Mutations in an antibody Fv designed against a colicin-like immunity protein

The target was a self-protective colicin-like immunity protein from Oxalobacteraceae, or possibly one domain of it.

Target sequence: MSEKLLRFVEEFLATESNAEVFADEFIKRWKKEGASGLALSDNPQLSEVLSSTFCLADMYNPDADRESYELDEHKLRVEIRKLIDGILLRSSA

Starting heavy chain (HC) and light chain (LC), each numbered sequentially: VH: QVQLVQSGSELKKPGASVKVSCKASGYTITHYFMNWVRQAPGQGLEWMGWIFLLLDMLTYAQGFTGRFVFSLDTSVSTAYLQISSLKAEDTAVYYCARGGRLGGGRGSHDNALDVWGQGTTVTVSS VL: DIQMTQSPSTLSASVGDRVTITCRASQSVGGRLAWYQQKPGKAPKLLIYKVSTLHSGVPSRFSGSGSGTEFTLTISSLQPDDFATYYCQQGRGSRITFGQGTKLEIK

All structures and binding effects described here were computed rather than measured, and may be mistaken.

The first step was HC F52→T + HC N111→V. In the starting design, F52 lay against target M59, while N111 only grazed target Y69. When these mutations were introduced, the prediction was much looser binding. The variant could not be placed reliably on the target. Threonine may have been too small to cover the methionine, although the step did not separate the two mutations.

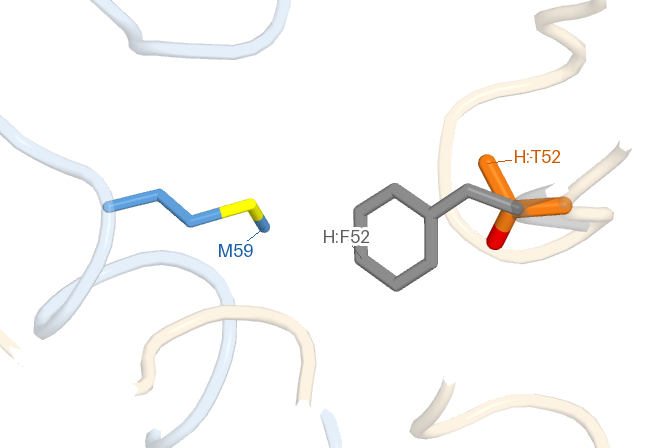
HC F52→T beside target M59, with the old side chain in gray, the new one in orange and target residues in blue. Each close-up shows one of several predicted models, with close polar atoms joined by dashes; only those that persist from model to model count as bonds in the text.

The second step, HC M57→Q, changed a CDR-H2 residue that rested on target Y69. The mutation strengthened predicted binding, and the variant became the running best. Glutamine rested on the same tyrosine, so the contacts did not explain the gain. A polar side chain of similar length may simply have suited this spot better.

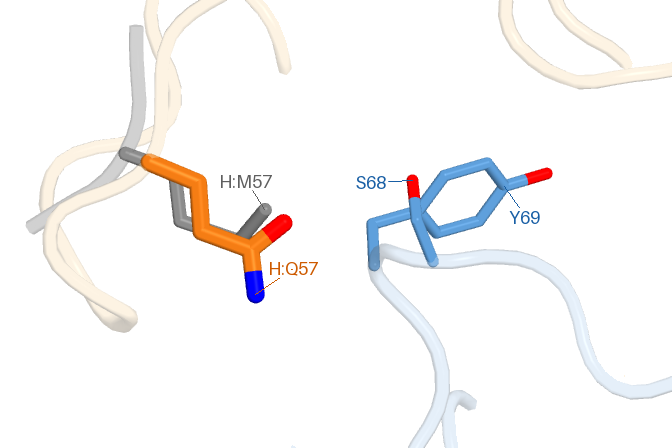
HC M57→Q with target S68 and Y69.

Next came HC L102→P + LC G93→N. L102, in CDR-H3, had no lasting contact with the target, and the backbone of G93, in CDR-L3, hydrogen-bonded to target E67. This binder was predicted to be a stronger hit than the running best, and both mutations were carried forward. N93 kept the backbone bond, and P102 packed against target F54 and D58. The backbone of HC G103 now bonded to target K31 and D58, and that of HC G105 to D58, although HC R101 left target C55 and HC R106 lost its contact with target I27 and its bond to Y60. Proline may have stiffened the loop in a useful shape, but its share of the gain was not isolated.

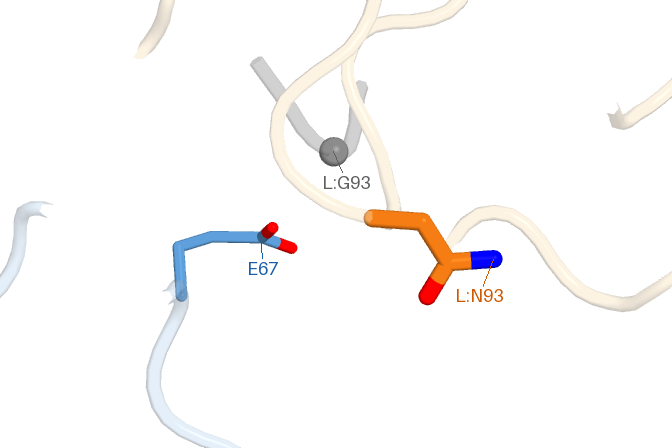
LC G93→N with target E67.

HC W50→L + HC L54→T replaced side chains that packed against target Y69 and L56, respectively. The computed verdict was a large loss. No dependable model of the complex emerged. Both mutations removed nonpolar surface, and either could have left its partner poorly covered.

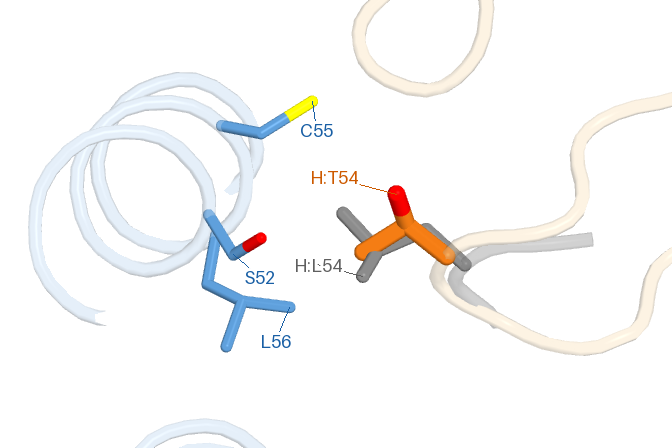
HC L54→T with target S52, C55 and L56.

In HC P102→Y + HC R106→F, the outgoing proline touched target F54 and D58, while the arginine formed salt bridges with target E20 and D24 and lay against P62. The pair was evaluated for its effect on binding, and the prediction was strongly unfavorable. Y102 found no stable partner, and F106 sat against E20 and D24 with no charge to offer them. HC W50 and Q57 also came away from target Y69. An aromatic ring was probably a poor substitute for a cation beside these carboxylates.

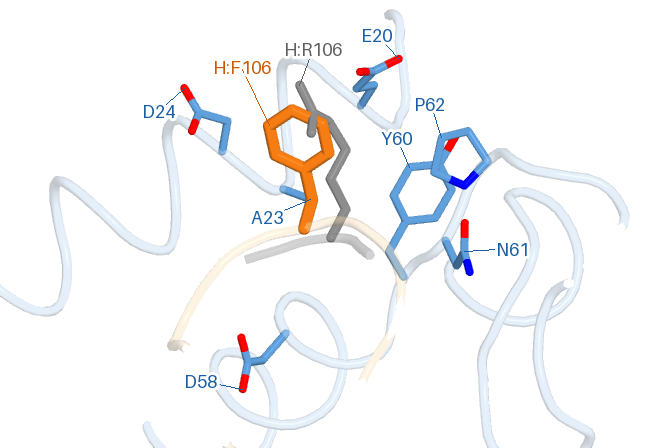
HC R106→F with nearby target residues, including E20, D24 and P62.

The following step combined HC G105→S + LC R32→Q. The G105 backbone bonded to target D58, and R32, in CDR-L1, formed salt bridges with target E67 and E70. In terms of modelled binding, the variant was inferior to the running best. Serine preserved the backbone bond, but Q32 made no consistent contact, which suggested the lost charge as the likelier cause. Packing was also lost between HC F33 and target M59, HC W50 and target Y69, and HC L55 and target L56.

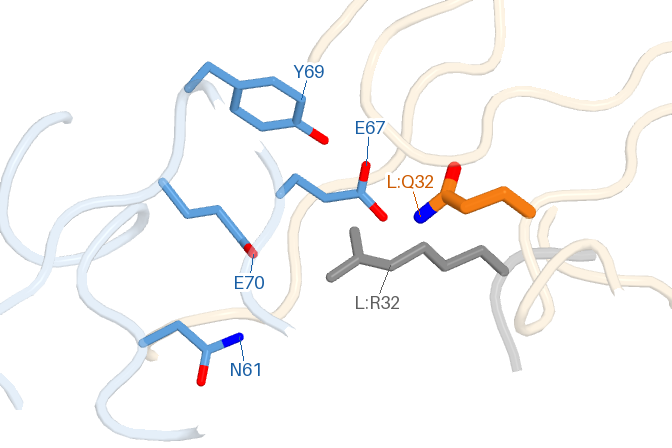
LC R32→Q with target N61, E67, Y69 and E70.

HC R106→G removed the side chain that paired with target E20 and D24. With this mutation alone, the models showed far looser binding. Glycine did not engage the target, and the same HC F33, W50 and L55 contacts disappeared. Together with the phenylalanine variant, this suggested that the position needed a long, positively charged side chain to reach the acidic helix.

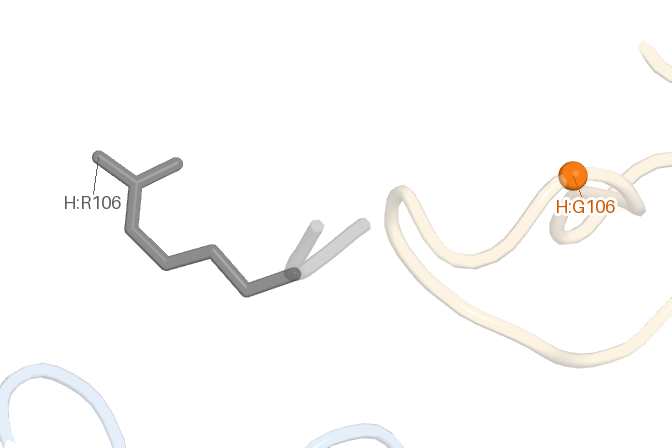
HC R106→G, with the old binder laid onto the new pose and no target residue near enough to draw.

LC R32→I + LC S94→Y altered residues that both faced a target loop. R32 paired with target E67 and E70, while S94 hydrogen-bonded to target E67 and S68 and lay against Y69. The mutations greatly weakened predicted binding. The binder had no well-defined position on the target. Isoleucine could not have supplied the salt bridges, and tyrosine was probably too large for the serine's niche.

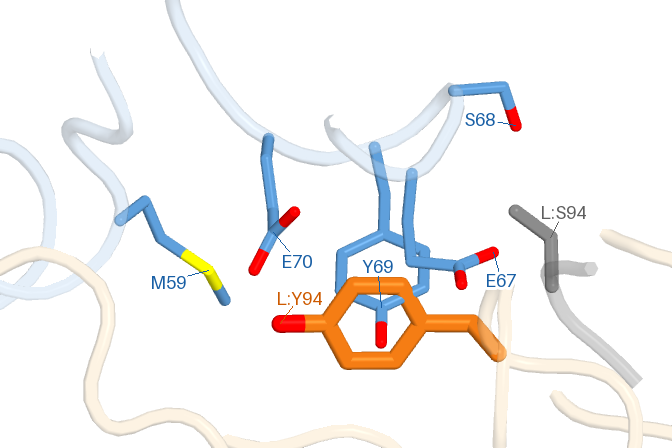
LC S94→Y with target residues including E67, S68 and Y69, with the variant laid onto the earlier design's pose.

HC G105→L + LC N93→T changed residues whose backbones bonded to target D58 and E67, respectively. The resulting binder was predicted to be a much weaker hit than the running best. Both hydrogen bonds gave way to simple packing, L105 against target P62 and T93 against E67. HC G103 also lost its bonds to target K31 and D58, and HC R106 no longer packed against target E20. CDR-H3 appeared to have rearranged, and the contacts it gained, such as HC R101 with target C55, seemingly did not compensate.

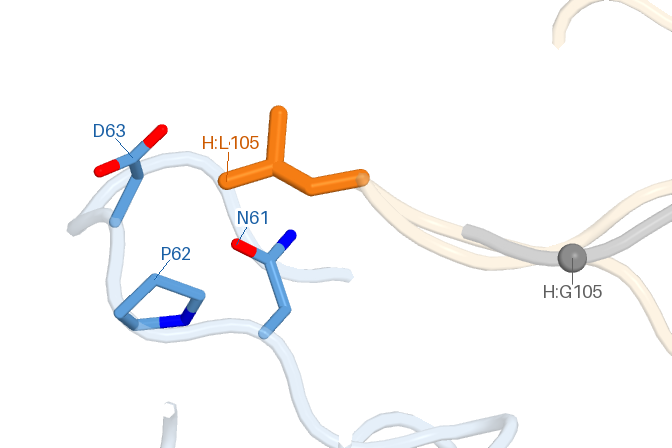
HC G105→L with target N61, P62 and D63, with the old binder laid onto the new pose.

HC F52→S returned to the phenylalanine that covered target M59, this time as a single mutation. The predicted verdict was a heavy loss. As with the threonine variant, no credible complex was obtained. Methionine packs well against aromatic rings, and a small hydroxyl-bearing side chain probably could not replace that surface.

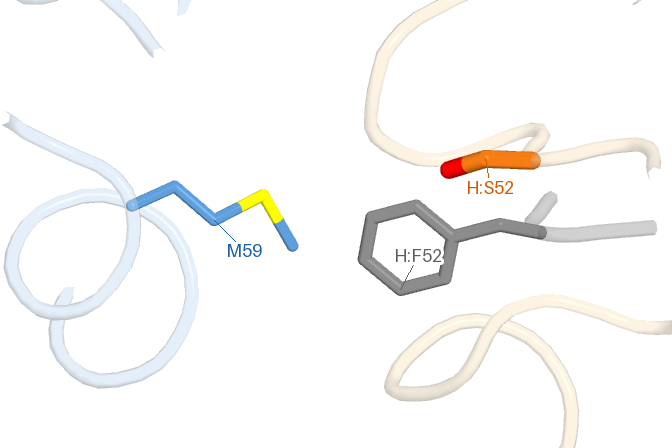
HC F52→S with target M59.

LC R92→L exchanged a CDR-L3 arginine that formed salt bridges with target D65 and E67. Its effect on binding was computed to be unfavorable. Leucine made no lasting contact, which was consistent with this acidic loop preferring a positive partner. The HC F33, W50 and L55 contacts were lost again. Because they vanished after such different mutations, they may have been easily disturbed features of the running best rather than a specific explanation.

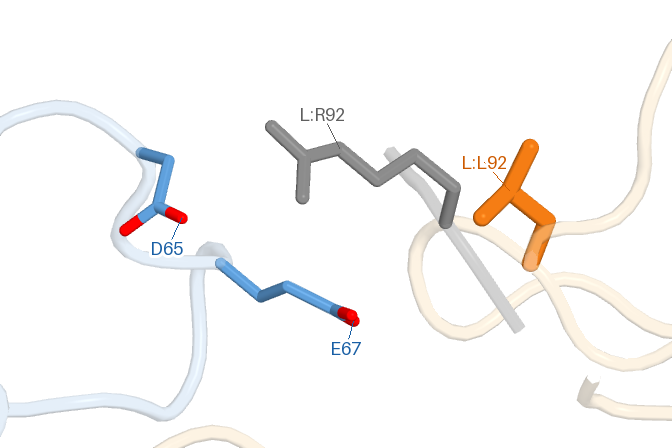
LC R92→L with target D65 and E67.

The next step was HC G105→I + LC G30→D. G105 bonded to target D58 through its backbone, whereas G30 had no regular partner. For binding the target, the variant was predicted to be inferior to the running best. I105 packed against target D24 and I27 but, like leucine, gave up the backbone bond, and the same HC F33, W50 and L55 contacts dropped out. D30 stayed clear of the target. The lost hydrogen bond may have been responsible, as may the negative charge added opposite an acidic surface.

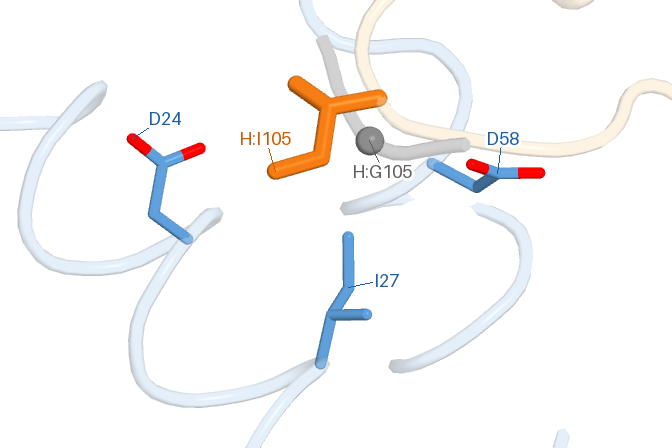
HC G105→I with target D24, I27 and D58.

LC S94→T added a methyl group to the serine that bonded to target E67 and S68 and touched Y69. Once it was introduced, the expected binding was far looser. Threonine kept the backbone bond to E67 and the contact with Y69, but lost the other hydrogen bonds to E67 and S68, and the HC F33, W50 and L55 contacts again went missing. As the tyrosine variant had hinted, there seemed to be little room here for anything larger than serine.

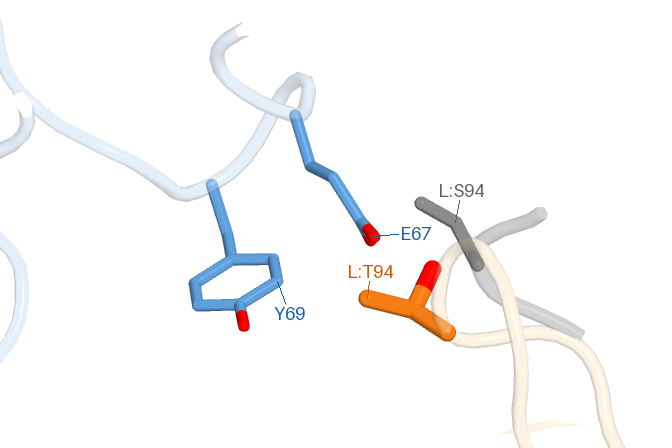
LC S94→T with target E67 and Y69, with the old binder laid onto the new pose.

HC G104→R + HC G107→N replaced CDR-H3 glycines whose backbones bonded to target D58 and the backbone of target Y60, respectively. The pair weakened modelled binding. R104 formed salt bridges with target E20 and D24, packed against I27 and D58, and bonded to the backbones of D58 and Y60. However, N107 lost hold of the target, the binder shifted, and the HC F33, W50 and L55 contacts were lost. The new arginine may merely have competed for the site that HC R106 already served.

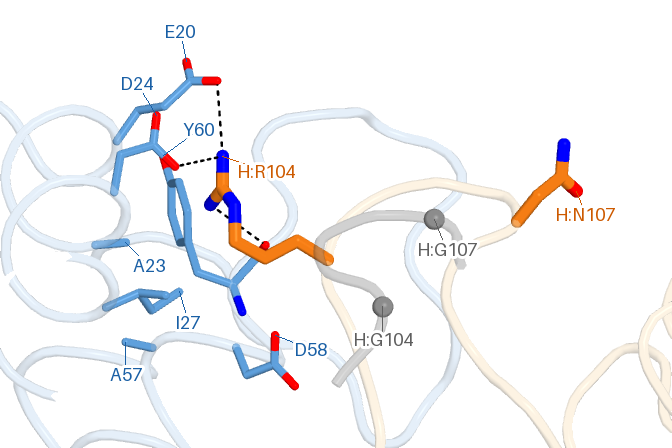
HC G104→R + HC G107→N with target residues including E20, D24, D58 and Y60, with the old binder laid onto the new pose.

In HC H31→V + HC N111→Y, the original histidine lay against target S51, S52 and C55 and hydrogen-bonded to S52. The asparagine bonded to target Y69 in the running best. This binder came out as a far weaker predicted hit. It could not be positioned with any certainty. Valine could not have made the histidine's side-chain bond, and tyrosine may have crowded target Y69, but neither effect was tested alone.

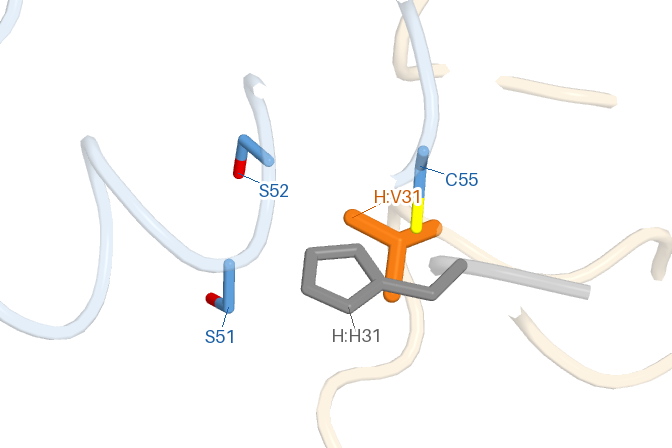
HC H31→V with target S51, S52 and C55.

HC P102→F + HC G107→E changed the proline lying on target F54 and D58 and the glycine bonded to the backbone of target Y60. The computed verdict was a loss. Neither new residue held a contact, HC R106 picked up contacts with target A57 and D58, and the HC F33, W50 and L55 contacts were absent. The pattern matched the earlier tyrosine at 102 and asparagine at 107, suggesting that proline and glycine helped to shape the loop.

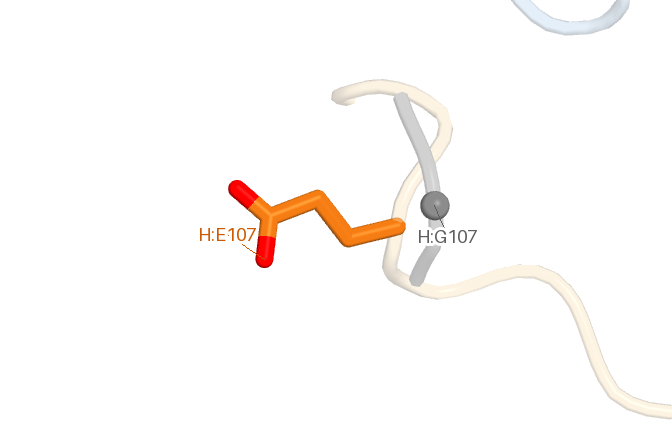
HC G107→E, with the old binder laid onto the new pose and no target residue within drawing range.

HC G103→D + HC G105→Q replaced glycines whose backbones both bonded to target D58, with G103 also bonding to target K31. The pair was evaluated for binding, the predicted call was favorable, and the variant became the running best. All these backbone bonds survived. HC P102 gained a contact with target C55, HC R106 packed against D58, and HC Q57 traded its packing on target Y69 for a hydrogen bond to S68, while LC R32 lost its salt bridge to target E70. The contacts did not fully explain the gain, since D103 sat close to the like-charged target D58. Neither mutation could be credited alone.

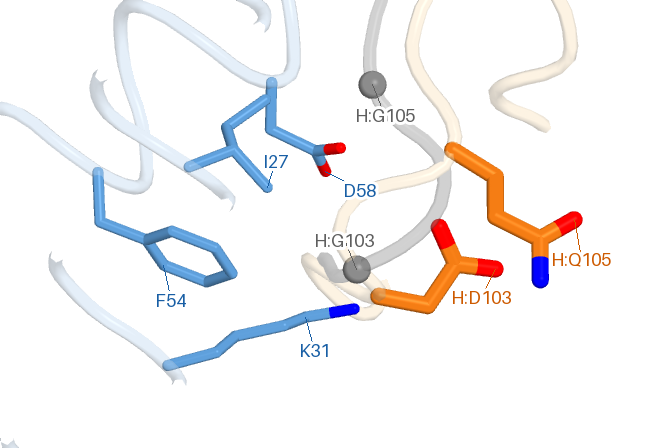
HC G103→D + HC G105→Q with target I27, K31, F54 and D58.

This variant was the best overall, carrying HC M57→Q + HC L102→P + HC G103→D + HC G105→Q + LC G93→N. It was predicted to bind far better than the starting design, although confidence in its modelled interface was only moderate.

Final sequences: VH: QVQLVQSGSELKKPGASVKVSCKASGYTITHYFMNWVRQAPGQGLEWMGWIFLLLDQLTYAQGFTGRFVFSLDTSVSTAYLQISSLKAEDTAVYYCARGGRPDGQRGSHDNALDVWGQGTTVTVSS VL: DIQMTQSPSTLSASVGDRVTITCRASQSVGGRLAWYQQKPGKAPKLLIYKVSTLHSGVPSRFSGSGSGTEFTLTISSLQPDDFATYYCQQGRNSRITFGQGTKLEIK

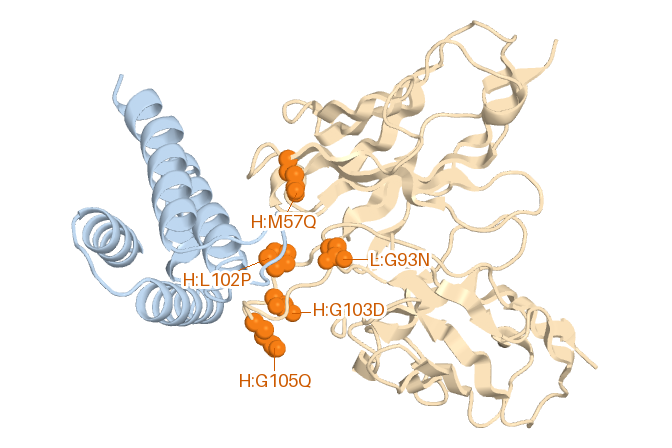
The whole final complex, with the target in pale blue, the binder in pale orange and side chains that differ from the start as orange spheres.

Taken together, the predictions favored a binder that met the target's acidic patches with arginine and covered its nonpolar surface with large side chains. Single mutations gave the clearest support for arginine at HC 106 against target E20 and D24, arginine at LC 92 near target D65 and E67, phenylalanine at HC 52 against target M59, and serine at LC 94 against target E67 and S68. They also favored glutamine over methionine at HC 57. Paired mutations pointed, less directly, to keeping LC R32 on target E67, HC H31 on target S52, HC W50 on target Y69 and HC L54 on target L56.

In CDR-H3, the predictions favored a loop that presented its backbone to target K31 and D58, with proline at 102 and glycine at 104 and 107, and they accommodated aspartate at 103 together with glutamine at 105. They disfavored removing the arginines' charge, shrinking HC F52 or enlarging LC S94. Variants with an aromatic residue at HC 102 or a branched nonpolar one at HC 105 also fared worse, though each carried a second mutation.